Target sequence: MPQISLYDTTVPVLVRALEQLQKILRKGEQWVKEQGKPDSTLLEARIAEDMHPLTFQVQSATNTVKDFLTHVGAADDTNLGDNEKTFRQLYDRIDKTIHLLRAAKKSNFVSADTQFTAQTWPYLDFTAAGYVQTYTLPNFFFHHTTAYDVLRAKGVPVGKNDFIGTQDVVKWKL

Starting binder sequence: MESAAELWRELKPLIPYMSEEDKRELKELMREAPVIDIKLQAINTEAARQKERELLRRIERFLRRMRRKKRRSQ

Predicted starting complex, target first:
């Protein structure tokens, strides 16, 4: 029987989500320039006063992907940095992260049942599937959705179809 | 200041010198660390960072106590 691997439940999902995030950010950049406002209007915006700005949300989402790939043996430990101050730098970061995902070879992934140690929490016990299901995907989408919501709350004309990428995923029966 | 992960790596080899009460204290300290780490991924306030610093100081004091126990056992 065919089995869905750890790769199949992660890499295609994360690539597509990052592509949609970049498109949403490009709509944000276009909108803020049309408003005649500095890019910091969006880049430093927060969903709540006690939360991190938009740049941090993009950095955290992409760091979650890079850390995942390192933990499952699919990529070297690459430091992406956390110094972005422009939309262009955020796009470059997203592109680099998508490149890491596309370069990852399915054969290099550990099995779903593999025990491993997270570098941040070396005292916790994880399987690869457990780490993905309880941390990687929830954490990625927390920051991805927060980035979307920051832009939406500021008035950028983005919606759920932009978040989902509806036209990229529908299949027509014709 | 060292992270909770770095302090754990220094504490792990000291486990043989710990009493059962020491091991319970270690477990409670380490259980707090991921909760604070996850919170700080979302919350960017001085109050939240202060809670992290307080936890790290508690872990450092515990580490110093365990280092003394090892020296006294030698």
């Amino acid at each position: 029987m065919p089995q869905i691997s750890l790769y199949d439940t992660t890499v295609p999902v994360l690539v597509r989500a990052l592509e949609q995030l970049q498109k949403i950010l490009r709509k944000g950049e276009q909108w803020v320039k049309e408003q005649g406002k500095p890019d910091s209007t969006l880049l430093e915006a927060r969903i709540a006063e006690d939360m991190h700005p938009l740049t941090f949300q993009v950095q955290s989402a992409t760091n979650t992907v890079k850390d995942f790939l390192t933990h499952v043996g699919a990529a070297d430990d690459t430091n992406l940095g956390d110094n972005e101050k422009t939309f262009r730098q955020l796009y470059d970061r997203i592109d680099k992260t998508i490149h890491l995902l596309r370069a990852a070879k399915k054969s290099n992934f550990v099995s779903a049942d593999t025990q491993f140690t997270a570098q941040t929490w070396p005292y916790l016990d994880f399987t690869a599937a457990g780490y993905v299901q309880t941390y990687t995907l929830p954490n990625f989408f927390f920051h991805h959705t927060t980035a979307y919501d920051v832009l939406r709350a500021k008035g950028v004309p983005v919606g759920k179809n932009d978040f989902i990428g509806t036209q990229d995923v529908v299949k027509w029966k014709l | 200041m060292e992270s909770a992960a770095e302090l754990w790596r220094e504490l792990k080899p000291l486990i043989p010198y710990m009493s059962e009460e020491d091991k319970r204290e270690l477990k409670e300290l380490m259980r707090e660390a991921p909760v604070i780490d996850i919170k700080l991924q979302a919350i960017n306030t001085e109050a939240a960072r202060q809670k992290e610093r307080e936890l790290l100081r508690r872990i450092e004091r515990f580490l110093r106590r365990m280092r003394r126990k090892k020296r006294r056992s030698q």

The target was a DUF1993 domain-containing protein from Pseudocercospora, and the binder a 74-residue minibinder. The site comprised a target loop running from Q119 to L124, another carrying R46 and D50 to P53, and the helical residues F56, Y135, N139, F142 and H143. The binder faced it with helix 1, helix 2 and the loop that follows. All structures were modeled, so every effect on binding is a prediction, not a measurement.

## Round 1: positions 30 and 44

Before M30F+N44D, binder M30 in helix 2 lay against target Y123, while loop residue N44 touched target H52 and made a backbone hydrogen bond with D50. Computed binding went up, and this became the working design. F30 stayed against Y123, and D44 kept the old contacts while adding a salt bridge to target R46. Charge pairing plausibly helped, though the phenylalanine may have contributed too.

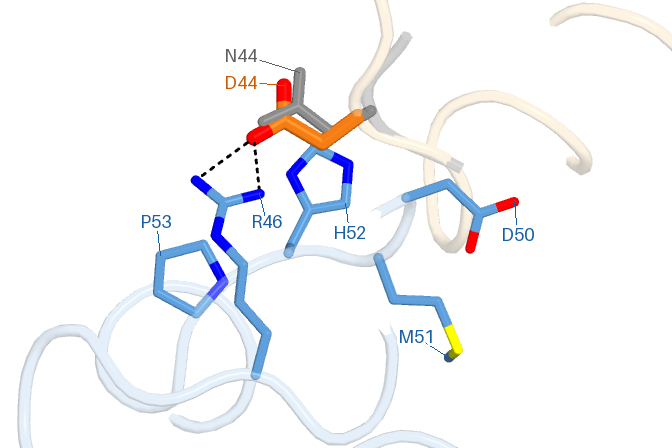
N44D beside target R46, D50 and H52, with the old side chain gray, the new one orange and target residues blue. These views use one predicted model apiece and draw its polar contacts as dashes; the text counts only contacts that most of the models share.

## Round 2: position 9

R9K replaced a helix 1 arginine that hydrogen-bonded to the backbone of target Q119. The prediction hardly moved, and R9 stayed. Lysine found no lasting contact, which suggested that the bond was worth little.

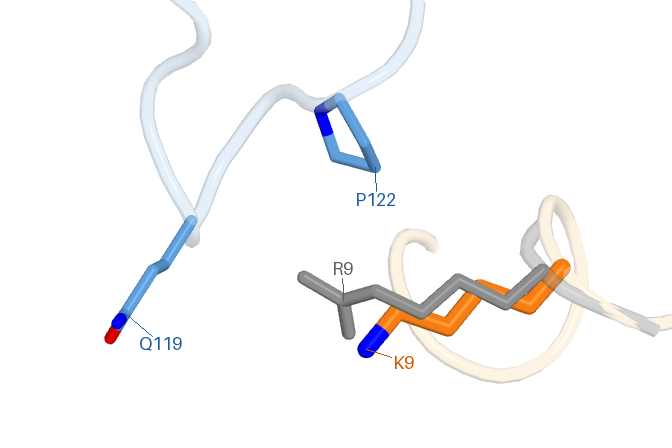
R9K near target Q119 and P122.

## Round 3: positions 37 and 43

D37G+I43P altered binder D37, which touched and hydrogen-bonded to target W121 from helix 2, and loop residue I43, which grazed target D50, M51 and H52. The variant was far less likely to bind, by the model, and was dropped. It could not be placed reliably on the target. Glycine removes the hydrogen-bonding side chain and can weaken a helix, while proline restricts the backbone; either could have been responsible.

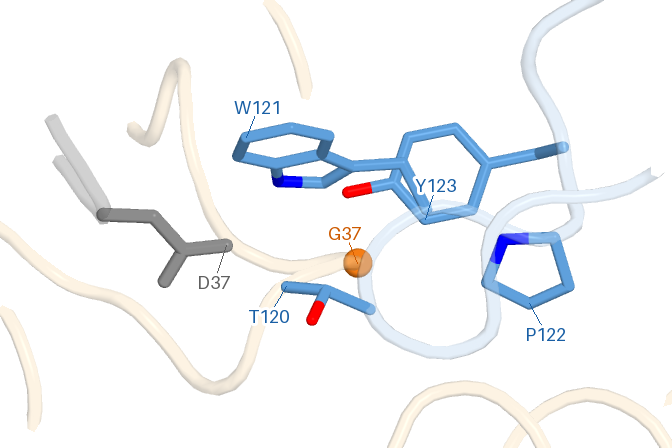
D37G, with the variant laid onto the earlier design's pose, near target T120, W121, P122 and Y123.

## Round 4: positions 8, 30 and 43

In W8L+F30A+I43V, the outgoing helix 1 tryptophan had rested on target P122 and Y123, F30 on Y123, and I43 only lightly on the D50 loop. The variant came out level in the prediction and was not adopted. L8 and A30 kept the same partners, and V43 met D50. Backbone hydrogen bonds appeared from V43 to target H52 and from binder L8 and K12 to Y123, perhaps offsetting the loss of aromatic surface.

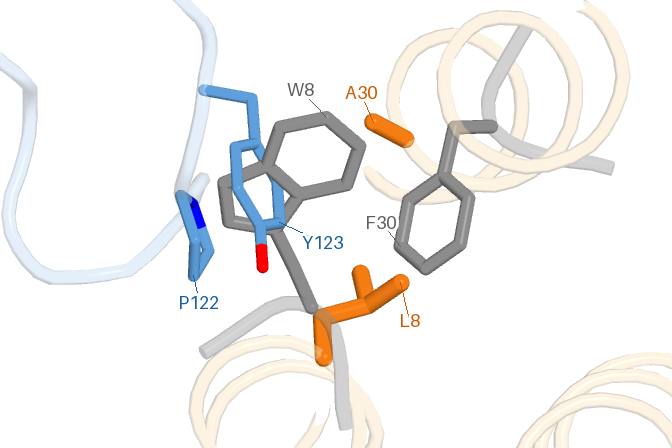
W8L and F30A beside target P122 and Y123.

## Round 5: position 34

P34H replaced a helix 2 proline nestled against target W121, Y123 and L124. The result was a better predicted binder and became the working design. H34 kept those neighbors and added a hydrogen bond to W121, while binder A42 gained a backbone bond with target H52. A polar ring probably suited this aromatic patch, and removing proline may also have regularized the helix.

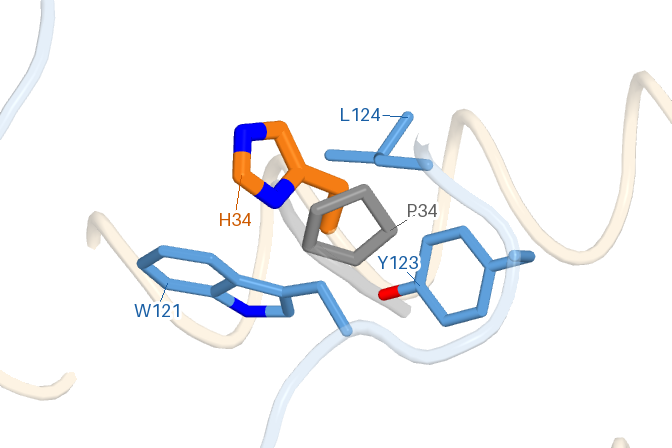
P34H among target W121, Y123 and L124.

## Round 6: positions 30 and 33

F30H+A33E changed neighbors in helix 2: F30 lay against target Y123, and A33 just brushed it. Computed binding went down, so neither mutation was kept. H30 reached target W121, Y123 and L124, while E33 skimmed T120 and W121. Binder H34 lost its bond to W121, and helix 1 rearranged its contacts. The added polarity may have suited this largely hydrophobic patch poorly.

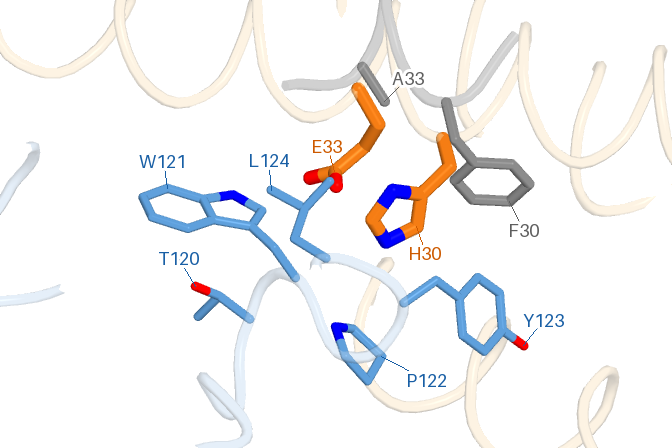
F30H and A33E along target residues T120 to L124.

## Round 7: positions 7, 35 and 45

Of the binder residues changed by L7Q+V35A+T45S, only loop residue T45 had a steady partner, target D50; L7 and V35 sat in helices 1 and 2. This variant came out ahead in the prediction and became the working design. Q7 and A35 remained off the interface, and S45 only grazed D50. Binder H34 traded its bond to W121 for a backbone bond to Y123, and A42 lost its bond with H52. These contacts did not explain the gain.

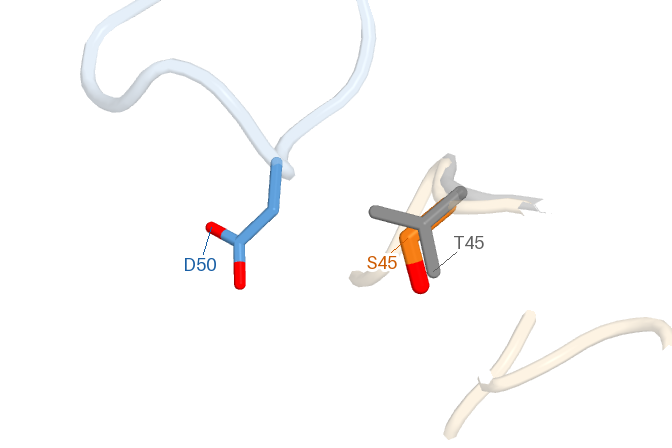
T45S next to target D50.

## Round 8: position 33

A33G removed a methyl group that had only skimmed target Y123. The design was expected to be a much weaker binder, and A33 stayed. G33 was still marginal to the interface, but binder H34 no longer rested against Y123 and R9 lost its bond to Q119. Glycine probably loosened helix 2, unsettling the residues that did make contact.

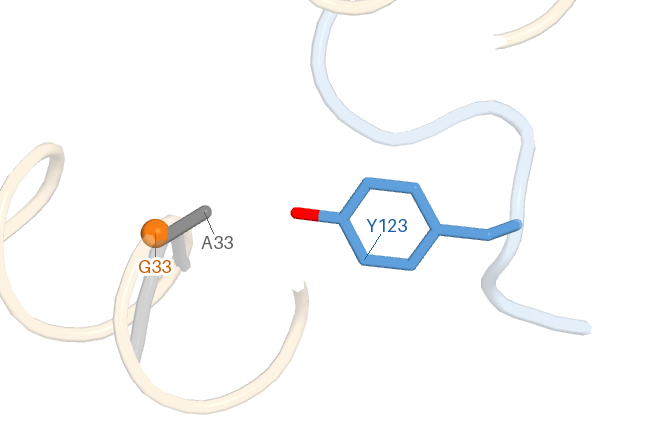
A33G near target Y123.

## Round 9: positions 33, 43 and 44

Before A33F+I43D+D44K, binder A33 brushed target Y123, I43 made a backbone hydrogen bond to H52, and D44 paired with R46 while contacting D50 and H52. Computed binding fell sharply, and the variant was discarded. F33 gained no real contact. D43 sat near the negative target D50, and K44 near the positive R46, making repulsion a likely cause. Bonds from binder H34 to Y123 and Q41 to N139 also vanished.

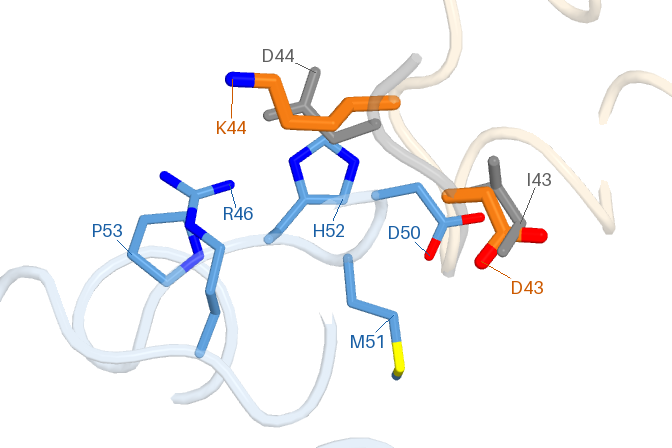
D44K and I43D beside target R46, D50 and H52.

## Round 10: positions 30, 41 and 44

F30A+Q41R+D44G replaced the ring against target Y123, a helix 2 glutamine hydrogen-bonded to target Y135 and N139, and the aspartate paired with R46. It made a far poorer predicted binder and was not kept. A30 still touched Y123. R41 held Y135 but not N139, and G44 retained only the backbone bond with D50. Since F30A had been tolerated within round 4, the lost polar contacts were the likelier cause.

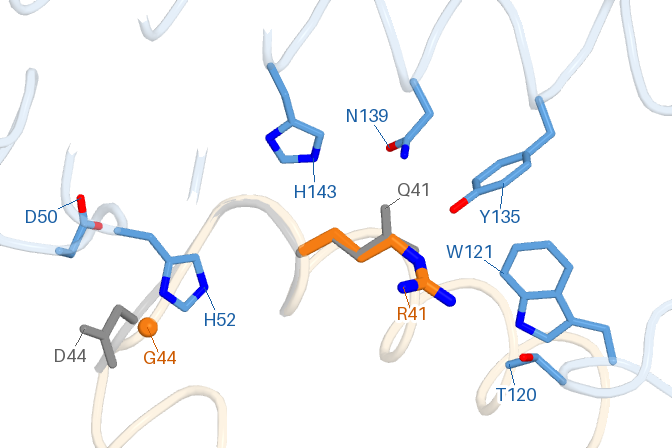
Q41R and D44G with target D50, H52, Y135 and N139.

## Round 11: position 9

R9F put an aromatic ring in place of the arginine bonded to the target Q119 backbone. Computed binding was essentially unchanged, as was the working design. F9 settled against target P122, apparently exchanging one minor contact for another.

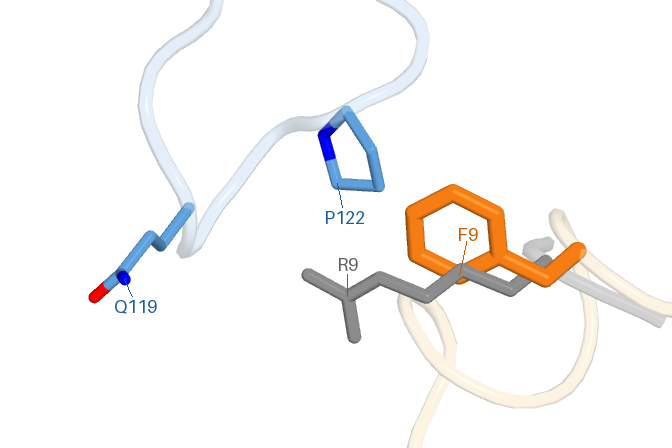
R9F near target Q119 and P122.

## Round 12: positions 5, 42 and 43

A5L+A42S+I43V changed binder A5 in helix 1, which touched target P122; A42 in helix 2, which touched F142; and I43, backbone-bonded to H52. The variant came out far behind in the prediction and was dropped. Each new residue kept its partner, but binder R9 lost its bond to Q119 and H34 its packing against Y123. I43V had been tolerated within round 4, so bulk at position 5 or a hydroxyl against F142 seemed more suspect.

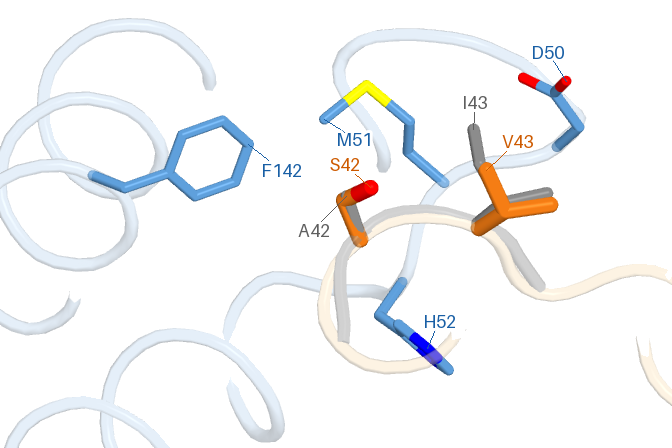
A42S and I43V near target D50, M51, H52 and F142.

## Round 13: positions 9, 42 and 45

Before R9I+A42Y+S45K, binder R9 bonded to target Q119, A42 lay against F142, and S45 grazed D50. By the model, the variant was less likely to bind, and it was set aside. I9 had no lasting partner, Y42 stayed on F142, and K45 touched D50 without forming a salt bridge. Binder Q41 lost its bond to N139, possibly because the neighboring tyrosine crowded the fit, though no single mutation could be blamed.

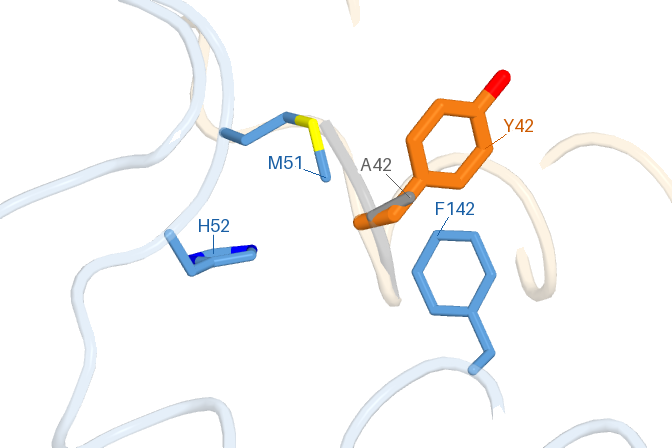
A42Y beside target M51, H52 and F142.

## Round 14: position 9

R9L swapped the arginine bonded to target Q119 for a hydrophobic side chain. The predicted binder was neither better nor poorer, and R9 remained. L9 only brushed target P122. Together with lysine and phenylalanine, this suggested a permissive position.

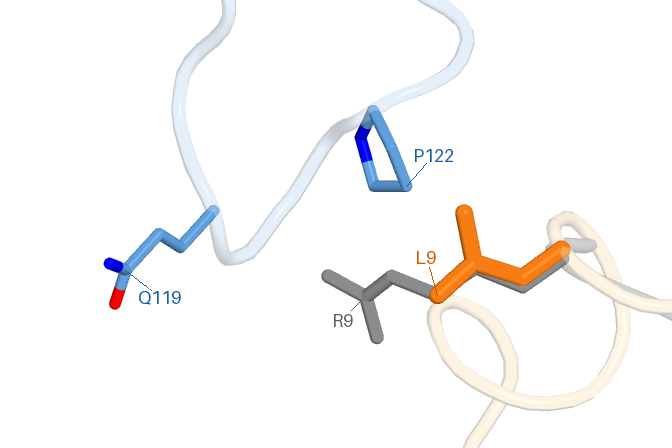
R9L near target Q119 and P122.

## Round 15: positions 30, 33 and 40

F30V+A33V+L40I altered helix 2, where F30 rested on target Y123, A33 skimmed it, and L40 made a backbone bond to H52. Computed binding dropped steeply, and the working design stood. I40 kept the bond, but V30 moved to target W121, P122 and L124, and V33 grazed T120 and W121. Binder W8 also left Y123. All the new residues branch at the beta carbon, which helices tolerate less well, and this may have shifted the fit.

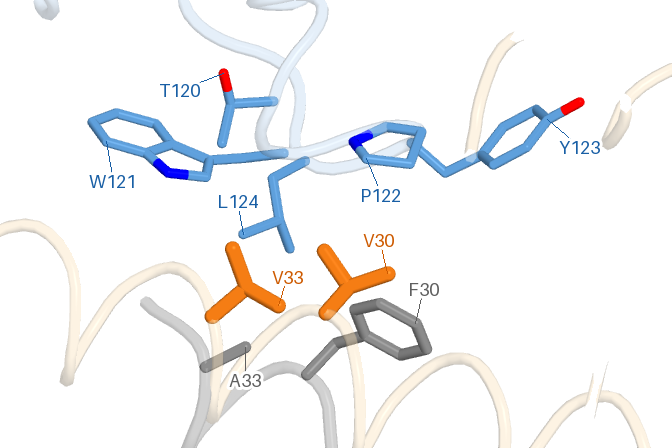
F30V and A33V along target residues T120 to L124.

## Round 16: positions 8 and 38

W8L+I38V shrank binder W8, which lay on target P122 and Y123, and helix 2 residue I38, which lay against W121 and Y135. The variant was expected to bind far more weakly and was not adopted. L8 kept only Y123, V38 scarcely reached W121 and lost Y135, and binder H34 came away from Y123. W8L had been tolerated within round 4, pointing toward I38V, although the background differed.

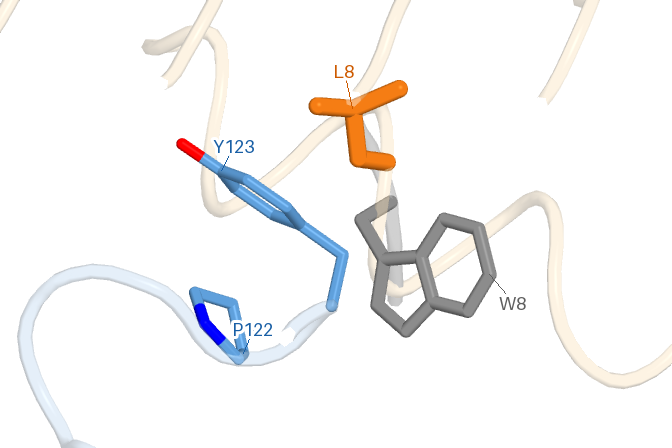
W8L beside target P122 and Y123.

## The resulting design

The best design came from round 7 and carried L7Q+M30F+P34H+V35A+N44D+T45S. It was a far better predicted binder than the start, with a confidently modeled interface.

Final binder sequence: MESAAEQWRELKPLIPYMSEEDKRELKELFREAHAIDIKLQAIDSEAARQKERELLRRIERFLRRMRRKKRRSQ

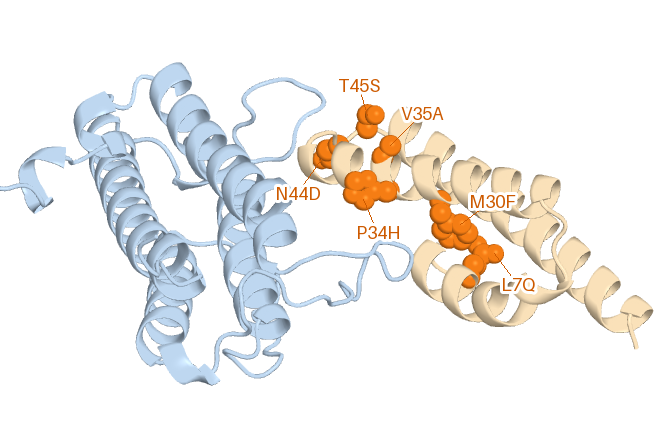
The whole final complex, with the target pale blue, the binder pale orange and side chains that differ from the start as orange spheres.

## What this target wants

The predictions favored close packing around target W121 to L124. Binder W8 and F30 supplied rings there, though smaller hydrophobic residues were tolerated in one combination. Histidine was preferred over proline at 34, and I38 appeared to need its full length to span target W121 and Y135. Alanine remained the best-supported choice at binder positions 5, 33 and 42, whereas position 9 accepted varied side chains.

The favored polar contacts were binder D37 to target W121, Q41 to Y135 and N139, and an acidic residue at 44 facing R46, with backbone bonds along D50 and H52. The predictions argued against glycine at 33 and, less directly, against glycine at 37 or 44, proline at 43, added beta-branching in helix 2, and like charges facing target R46 or D50. Only the preferences at 9, 33 and 34 were tested by single mutations; the rest were inferred from combinations.